The starting design is an antibody Fv that sits against the strands and loops of a bacterial target, the UPF0235 protein IMF03_03240. Every structure here is a computed model, and every outcome is a prediction drawn from such models, not a measurement.

Target: MSNQPESAVSTYVRDSDQGVVLKVQVQTRASRDEVVGPHGDALKIRITAAPVAGAANKHLLKFLAKKLKVARSQMSITSGATSRAKSIAIEGISAEEVRQRLTRKGFKI

Starting design: VH: QVQLQESGPGLVKPSQTLSLTCTVSAYSISSGLRINWIRQHPGKGLEWIGYIYGSGSTKYNPSLKSRVTISRDTSKNQFSLKLSSVTAADTAVYYCARFEIKRHGRSWGQGTTLTVSS VL: DIQMTQSPSSLSASVGDRVTITCRASQNIDNELAWYQQKPGKVPKPLIYSASNLQSGVPSRFSGSGSGTDFTLTISSLQPEDVATYFCHQGFITSTTFGAGTKLELK

A model of the two together, with the target as the first chain:
């Protein structure tokens, strides 16, 4: 394993025991739901939901489940439930599949 | 609820290819399942061999990578392990197991013993 | 690769003793550390996930602590049925690794 950080794309998602662990930075009350891109060691995501943690979390997971083509039952927030910085565990999908599905074709670099 | 069961030949001769299967019950592997192959030498600790997703995506322990193939058969709801050019050092109990946190009842199969002997 | 250094390799303790087993990771693994119990001839049984969370059905005398690189499994009051080998397991990166094990025996 390298002691240096990987590219920003590779640092926001990894394969682990928990399934895939996806780190996100969430911005609420946006004009639309969107994946913005890498931001530090996380993936910045905008959602239209109000900044009410339960409602925002539910909206976030619905948005990601749709993008990733996984069931919501495959997903859980493992840290940061009340924070804009969150970790999400996702079963049944690899880190490379997550990168591909959260990045438009031809945009992935 | 996902249940795993290993099966294999029990005994193989040196230089042969070991072939093991992991049969999955109560869950379709095409619905997004990852399993790990783990082995345990007599009286020793656990060694990770590799994993496979139901999609077919694999990763292998670098120390075994040259001899290991992990595959799946979605029609039989099975995963398979092949280990080529076996020696006595490959004698172990072989397990298939799930480590994913979302389902707190992490599952191990019962294991299947492989002995390499002439 | 992440090396897991588990200690001690063996220990003897009496019924009722507090038992502590440690694992050290060669790099930060956050809380992605599990503990397993294995009795002779049996499959490994999960005890603790995410460093400190008890698996369902595990007695409350078992607890886990730590984060980053240093982790501890504690049995608050040893019972005869706790005689086993205990392993730690990191799942932080895809090449998952196990500690070498701690064989726990009764005095």

Binder residues are marked HC (heavy chain) or LC (light chain) and numbered sequentially along each chain, not by an antibody scheme. Unmarked residues are the target's.

Much of the interface gathers around the target stretch from R14 to Q18. LC E32 forms a salt bridge with R14, HC R34 hydrogen-bonds to the S16 backbone, and LC H89 and LC G91 hydrogen-bond to D17. Nearby, HC Y53 lies along G92 to S94, while CDR-H3 meets E91 and Q74 to S76.

What happens with HC G32→T and HC R34→Y?

The design becomes a much poorer predicted binder. Beforehand, the glycine grazes G92 and the arginine bonds to the S16 backbone. The variant cannot be placed reliably on the target, so its contacts are unknown, and either CDR-H1 substitution could be responsible. The starting design remains the incumbent, the best so far and the basis for the next round.

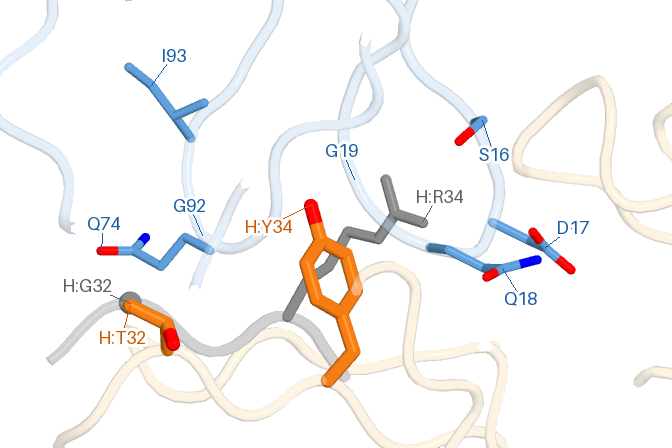
HC R34→Y and HC G32→T near target S16, D17, Q18 and G92, with old side chains gray, new ones orange and target residues blue. The close-ups each come from a single predicted structure, whose polar contacts are dashed; the text follows the consensus of the predictions, so the two can differ.

How does the design fare with HC E100→Q and LC E32→F?

It is a poorer predicted binder, and the pair is dropped. HC E100 sits close to the like-charged E91, while LC E32 pairs with R14, hydrogen-bonds to S16 and rests against Q18. The substitutions remove both a likely repulsion and favorable polar contacts, but without a dependable model of the variant their effects cannot be traced.

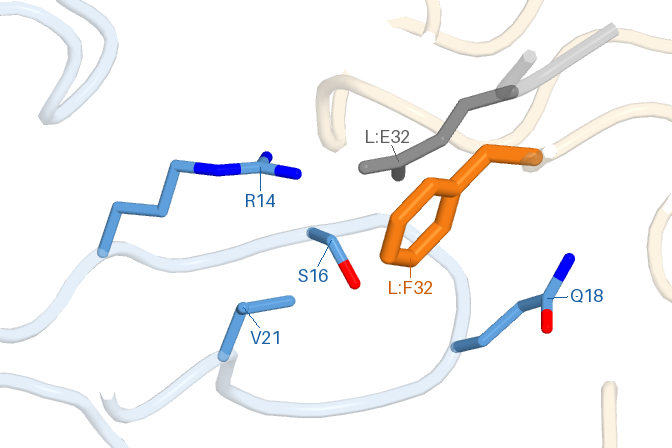
LC E32→F beside target R14, S16, Q18 and V21.

What about HC Y53→F with HC F99→I?

This gives a far poorer predicted binder, so the incumbent stands. HC Y53 hydrogen-bonds to D15 and the I93 backbone, and HC F99 lies against D17. The variant's placement is uncertain. Losing the tyrosine hydroxyl may matter, as may losing the ring over D17.

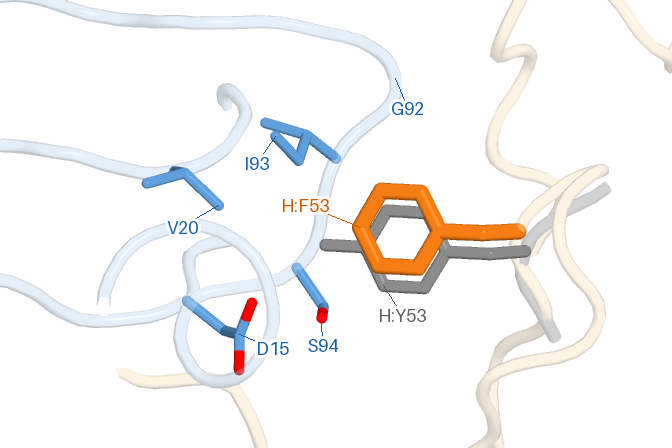
HC Y53→F with target D15, V20, G92, I93 and S94.

What comes of HC L33→F and HC Y51→M?

The result is a poorer predicted binder and is set aside. HC L33 has no consistent contact with the target, and HC Y51 only brushes D15. No trustworthy complex emerges for the variant, and these sparse contacts do not explain the loss.

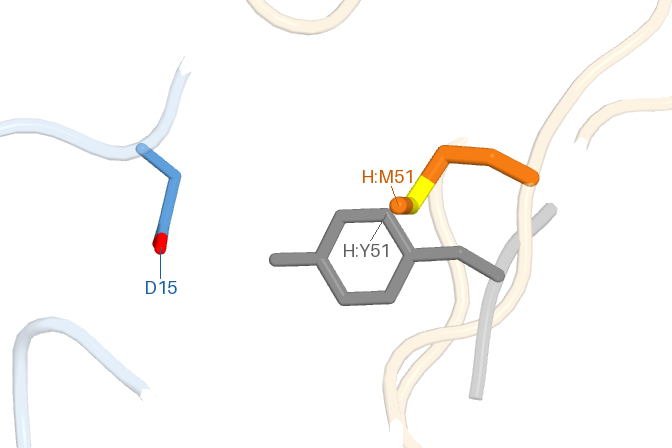
HC Y51→M next to target D15.

Where do LC E32→W and LC T94→V lead?

They yield a much better predicted binder, which becomes the incumbent. In CDR-L1, tryptophan gives up the glutamate's salt bridge and hydrogen bond and lays its broad ring against R14, S16 and V21. In CDR-L3, valine keeps the threonine's contact with D15, extends it to S16 and adds a backbone-to-backbone hydrogen bond with D15.

The binder also shifts on the target. HC R34 gains a salt bridge to D15, and HC Y51 now touches and hydrogen-bonds to that aspartate, while HC Y53 loses its bond to it. HC E100 eases away from E91. Broader packing and a better-paired D15 plausibly account for the gain, though neither substitution can be credited alone.

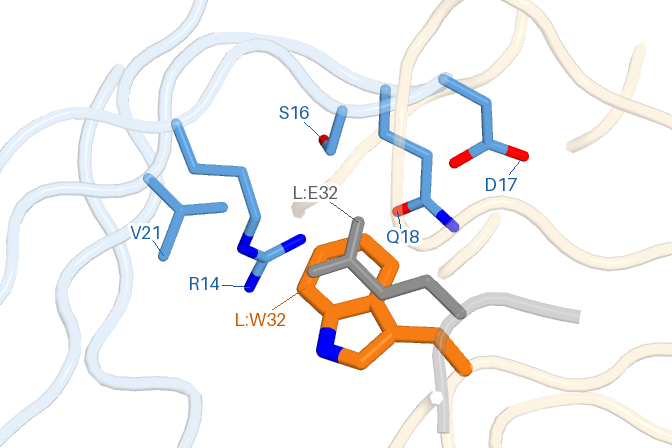
LC E32→W among target R14, S16, D17, Q18 and V21.

What is the effect of HC K59→R plus LC H89→Y?

The variant is a far poorer predicted binder and is not kept. Arginine preserves the lysine's salt bridge to D15, and tyrosine presses against and hydrogen-bonds to D17, which the incumbent's histidine hardly reaches. HC R34 gains contact with D17, while HC Y53 loses contact with S94. These changes offer no clear reason for so large a fall.

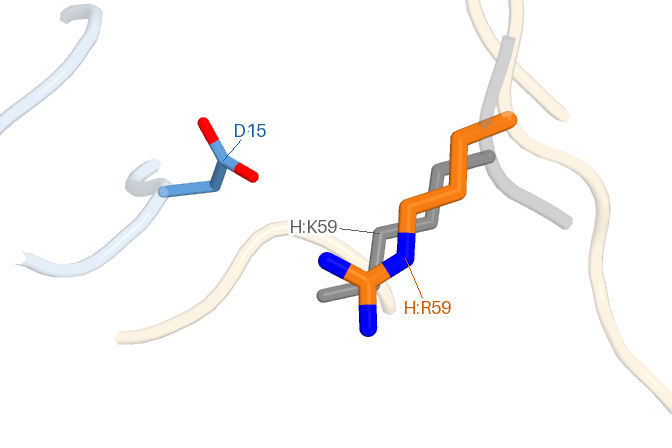
HC K59→R beside target D15.

What does HC E100→R do by itself?

It makes a better predicted binder and is carried forward. The glutamate only skims Q18 and E91, whereas the arginine forms a salt bridge with E91 and hydrogen-bonds through its backbone to Q18. HC H104 also gains a hydrogen bond to Q18. A long, positive side chain appears to suit this acidic spot, offering a charge pairing that the glutamine tried earlier cannot.

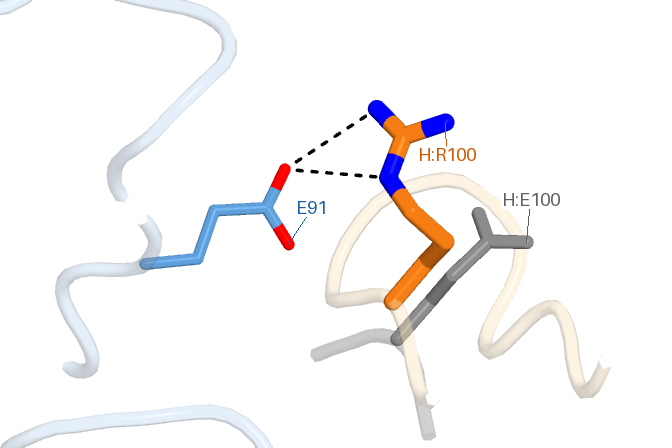
HC E100→R with target E91.

How do HC Y51→S and LC F92→H turn out?

Together they produce a much poorer predicted binder, and the incumbent holds. HC Y51 touches and hydrogen-bonds to D15, while LC F92 lies against R14 and bonds to it through the backbone. Serine is probably too short to deliver its hydroxyl to D15, but the variant has no reliable placement, and the histidine may contribute too.

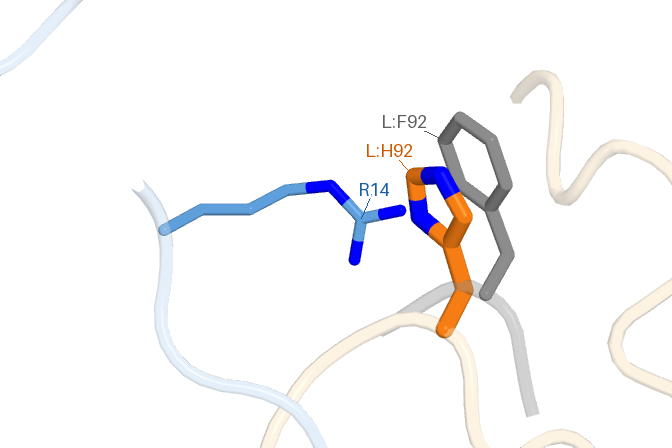
LC F92→H next to target R14.

What follows from HC R100→I with LC W32→F?

A far poorer predicted binder results, and both substitutions are discarded. Isoleucine cannot form the arginine's salt bridge with E91. Phenylalanine offers less surface than tryptophan, which in the incumbent spans R14, S16, Q18, V21 and T78. How the variant sits is unresolved, and this round cannot divide the blame.

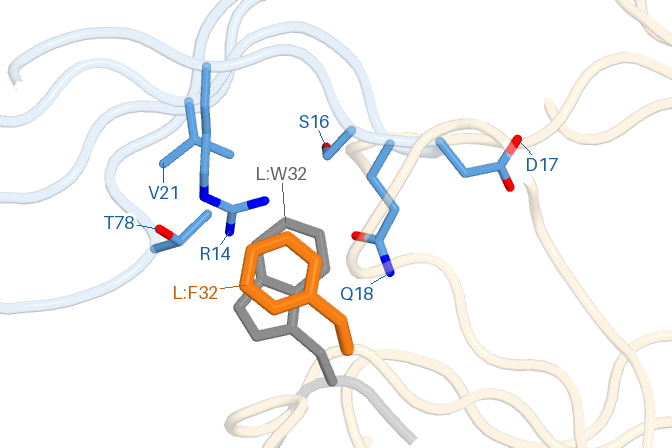
LC W32→F amid target R14, S16, Q18, V21 and T78.

And HC R100→I alone?

This too is a much poorer predicted binder, so the arginine stays. No convincing complex is modelled even with LC W32 intact. Losing the charge that pairs with E91 is a likely cause, perhaps compounded by isoleucine's branched shape. Since this substitution suffices for a large loss, the previous round says little about LC W32→F.

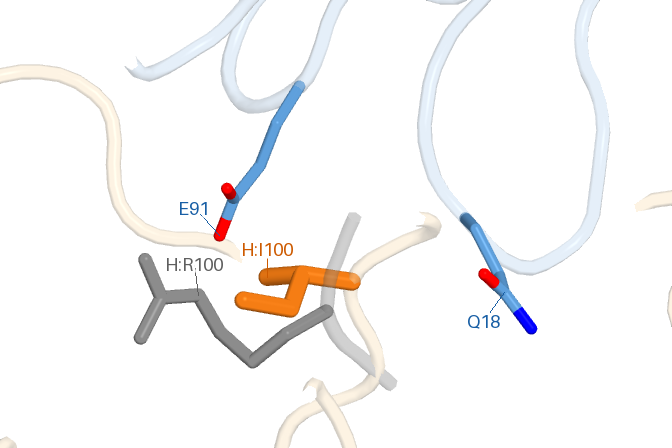
HC R100→I near target Q18 and E91.

What happens when HC G32→Y joins HC R106→S?

The design is a far poorer predicted binder, leaving the incumbent in place. Serine cannot supply the salt bridge from HC R106 to D17, and tyrosine adds bulk where glycine just meets G92. The new contacts cannot be established. Both rounds that replace HC G32 fare badly, but each also removes a contacting arginine, so the glycine's importance stays open.

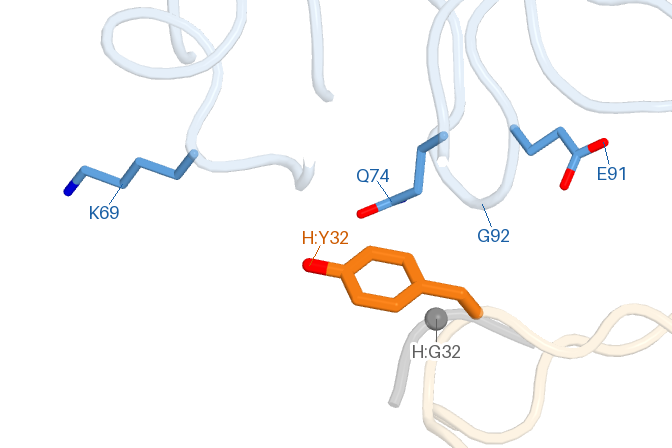
HC G32→Y with target K69, Q74, E91 and G92.

How does the single substitution LC I93→T fare?

It gives a much poorer predicted binder and is rejected. Isoleucine rests against R14, while threonine makes only glancing contact with N3, S16 and D17. The effect reaches the other chain: HC R34 gains contact with D17 but loses its D15 salt bridge, and HC Y51 loses its hold on D15. Disruption around that aspartate may matter more than the local change.

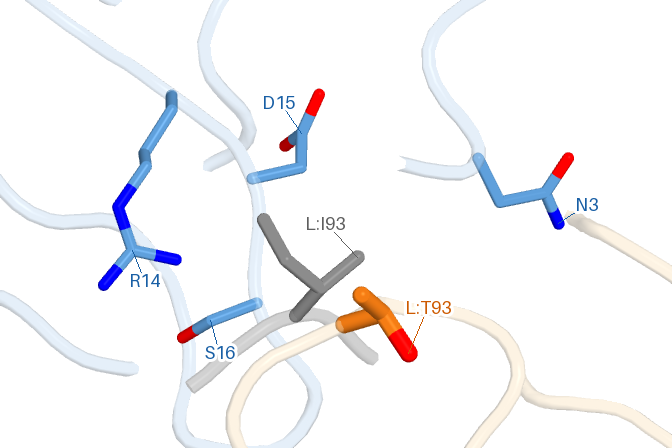
LC I93→T near target N3, R14, D15 and S16.

What do HC F99→G and HC H104→E bring?

The outcome is a far poorer predicted binder, and neither is retained. Glycine leaves only faint contacts where the ring covered D17, and glutamate loses the histidine's hydrogen bond to Q18. HC R34 and HC N36 pick up contacts with D17, and the HC K102 backbone bonds to Q18. These apparently fail to compensate, especially as the links from HC R34 and HC Y51 to D15 again disappear.

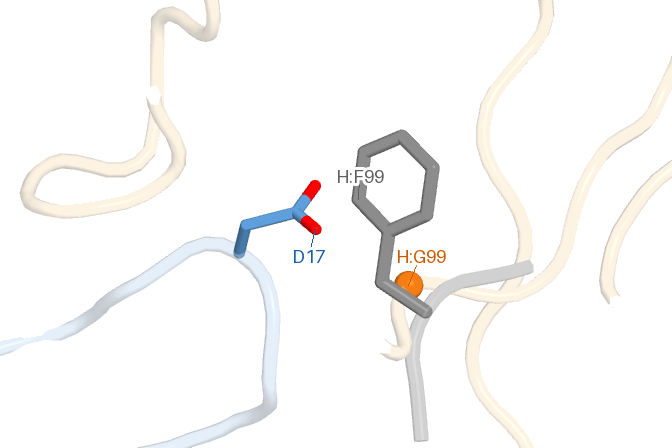
HC F99→G beside target D17.

What about HC I101→V together with LC F92→R?

This is a better predicted binder and takes over as the incumbent. Valine keeps the isoleucine's contacts with Q18 and A89 to E91, including the backbone hydrogen bond to E91, and also reaches Q74, M75 and S76. The smaller side chain may let the loop settle closer.

LC R92 retains the phenylalanine's packing and backbone bond with R14, despite bringing like charges together. LC I93 loses its contact with R14, and LC V94 its backbone bond to D15, so neither interaction seems essential. The gain belongs to the pair, since neither substitution is tried alone.

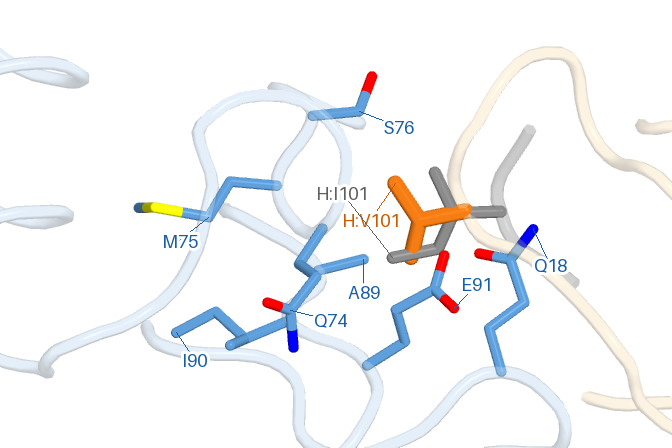
HC I101→V among target Q18, Q74 to S76 and A89 to E91.

What is the effect of HC R34→S?

The design becomes a much poorer predicted binder, and the arginine is kept. In the incumbent it forms a salt bridge with D15 and hydrogen-bonds to the backbones of S16 and D17. The variant finds no dependable position on the target, probably because serine has neither the reach nor the charge for that role.

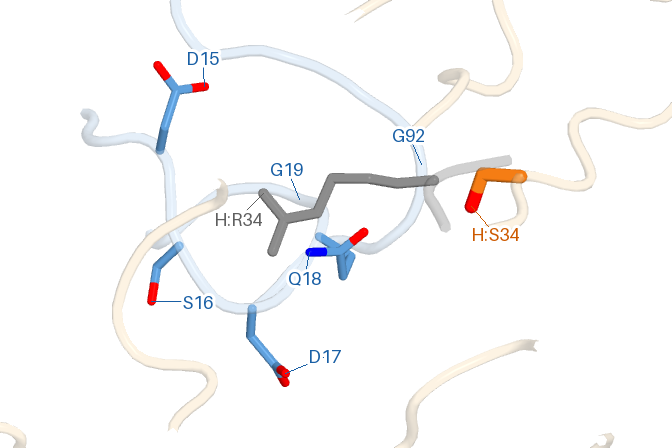
HC R34→S with target D15, S16, D17, Q18 and G92.

The best design overall carries HC E100→R, HC I101→V, LC E32→W, LC F92→R and LC T94→V. It is a far better predicted binder than the start, and its interface is modelled with confidence.

Final design: VH: QVQLQESGPGLVKPSQTLSLTCTVSAYSISSGLRINWIRQHPGKGLEWIGYIYGSGSTKYNPSLKSRVTISRDTSKNQFSLKLSSVTAADTAVYYCARFRVKRHGRSWGQGTTLTVSS VL: DIQMTQSPSSLSASVGDRVTITCRASQNIDNWLAWYQQKPGKVPKPLIYSASNLQSGVPSRFSGSGSGTDFTLTISSLQPEDVATYFCHQGRIVSTTFGAGTKLELK

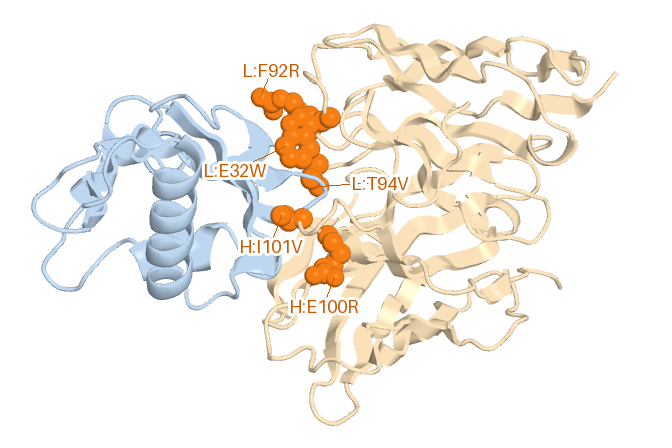
The whole final complex, with the target pale blue, the binder pale orange and side chains that differ from the start as orange spheres.

Against this target, the predictions favor long, positive side chains facing the acidic residues: HC R34 at D15, HC R106 at D17, and HC R98 and HC R100 at E91. Single substitutions support HC R34 and HC R100 most directly. The favored designs also keep aromatic side chains at the interface, with HC Y51 bonding to D15, HC Y53 along G92 to S94, HC F99 over D17 and HC H104 bonding to Q18. A broad ring at LC 32 and compact hydrophobic residues at HC 101 and LC 94 complete the packing, though the evidence for these and the other aromatics comes from paired substitutions.

The predictions argue against replacing the anchoring arginines with short or nonpolar residues, cutting the contacting rings down to serine or glycine, or putting threonine at LC 93. Above all, they favor keeping D15 and E91 paired with complementary side chains, since new hydrogen bonds elsewhere do not guarantee a better predicted binder.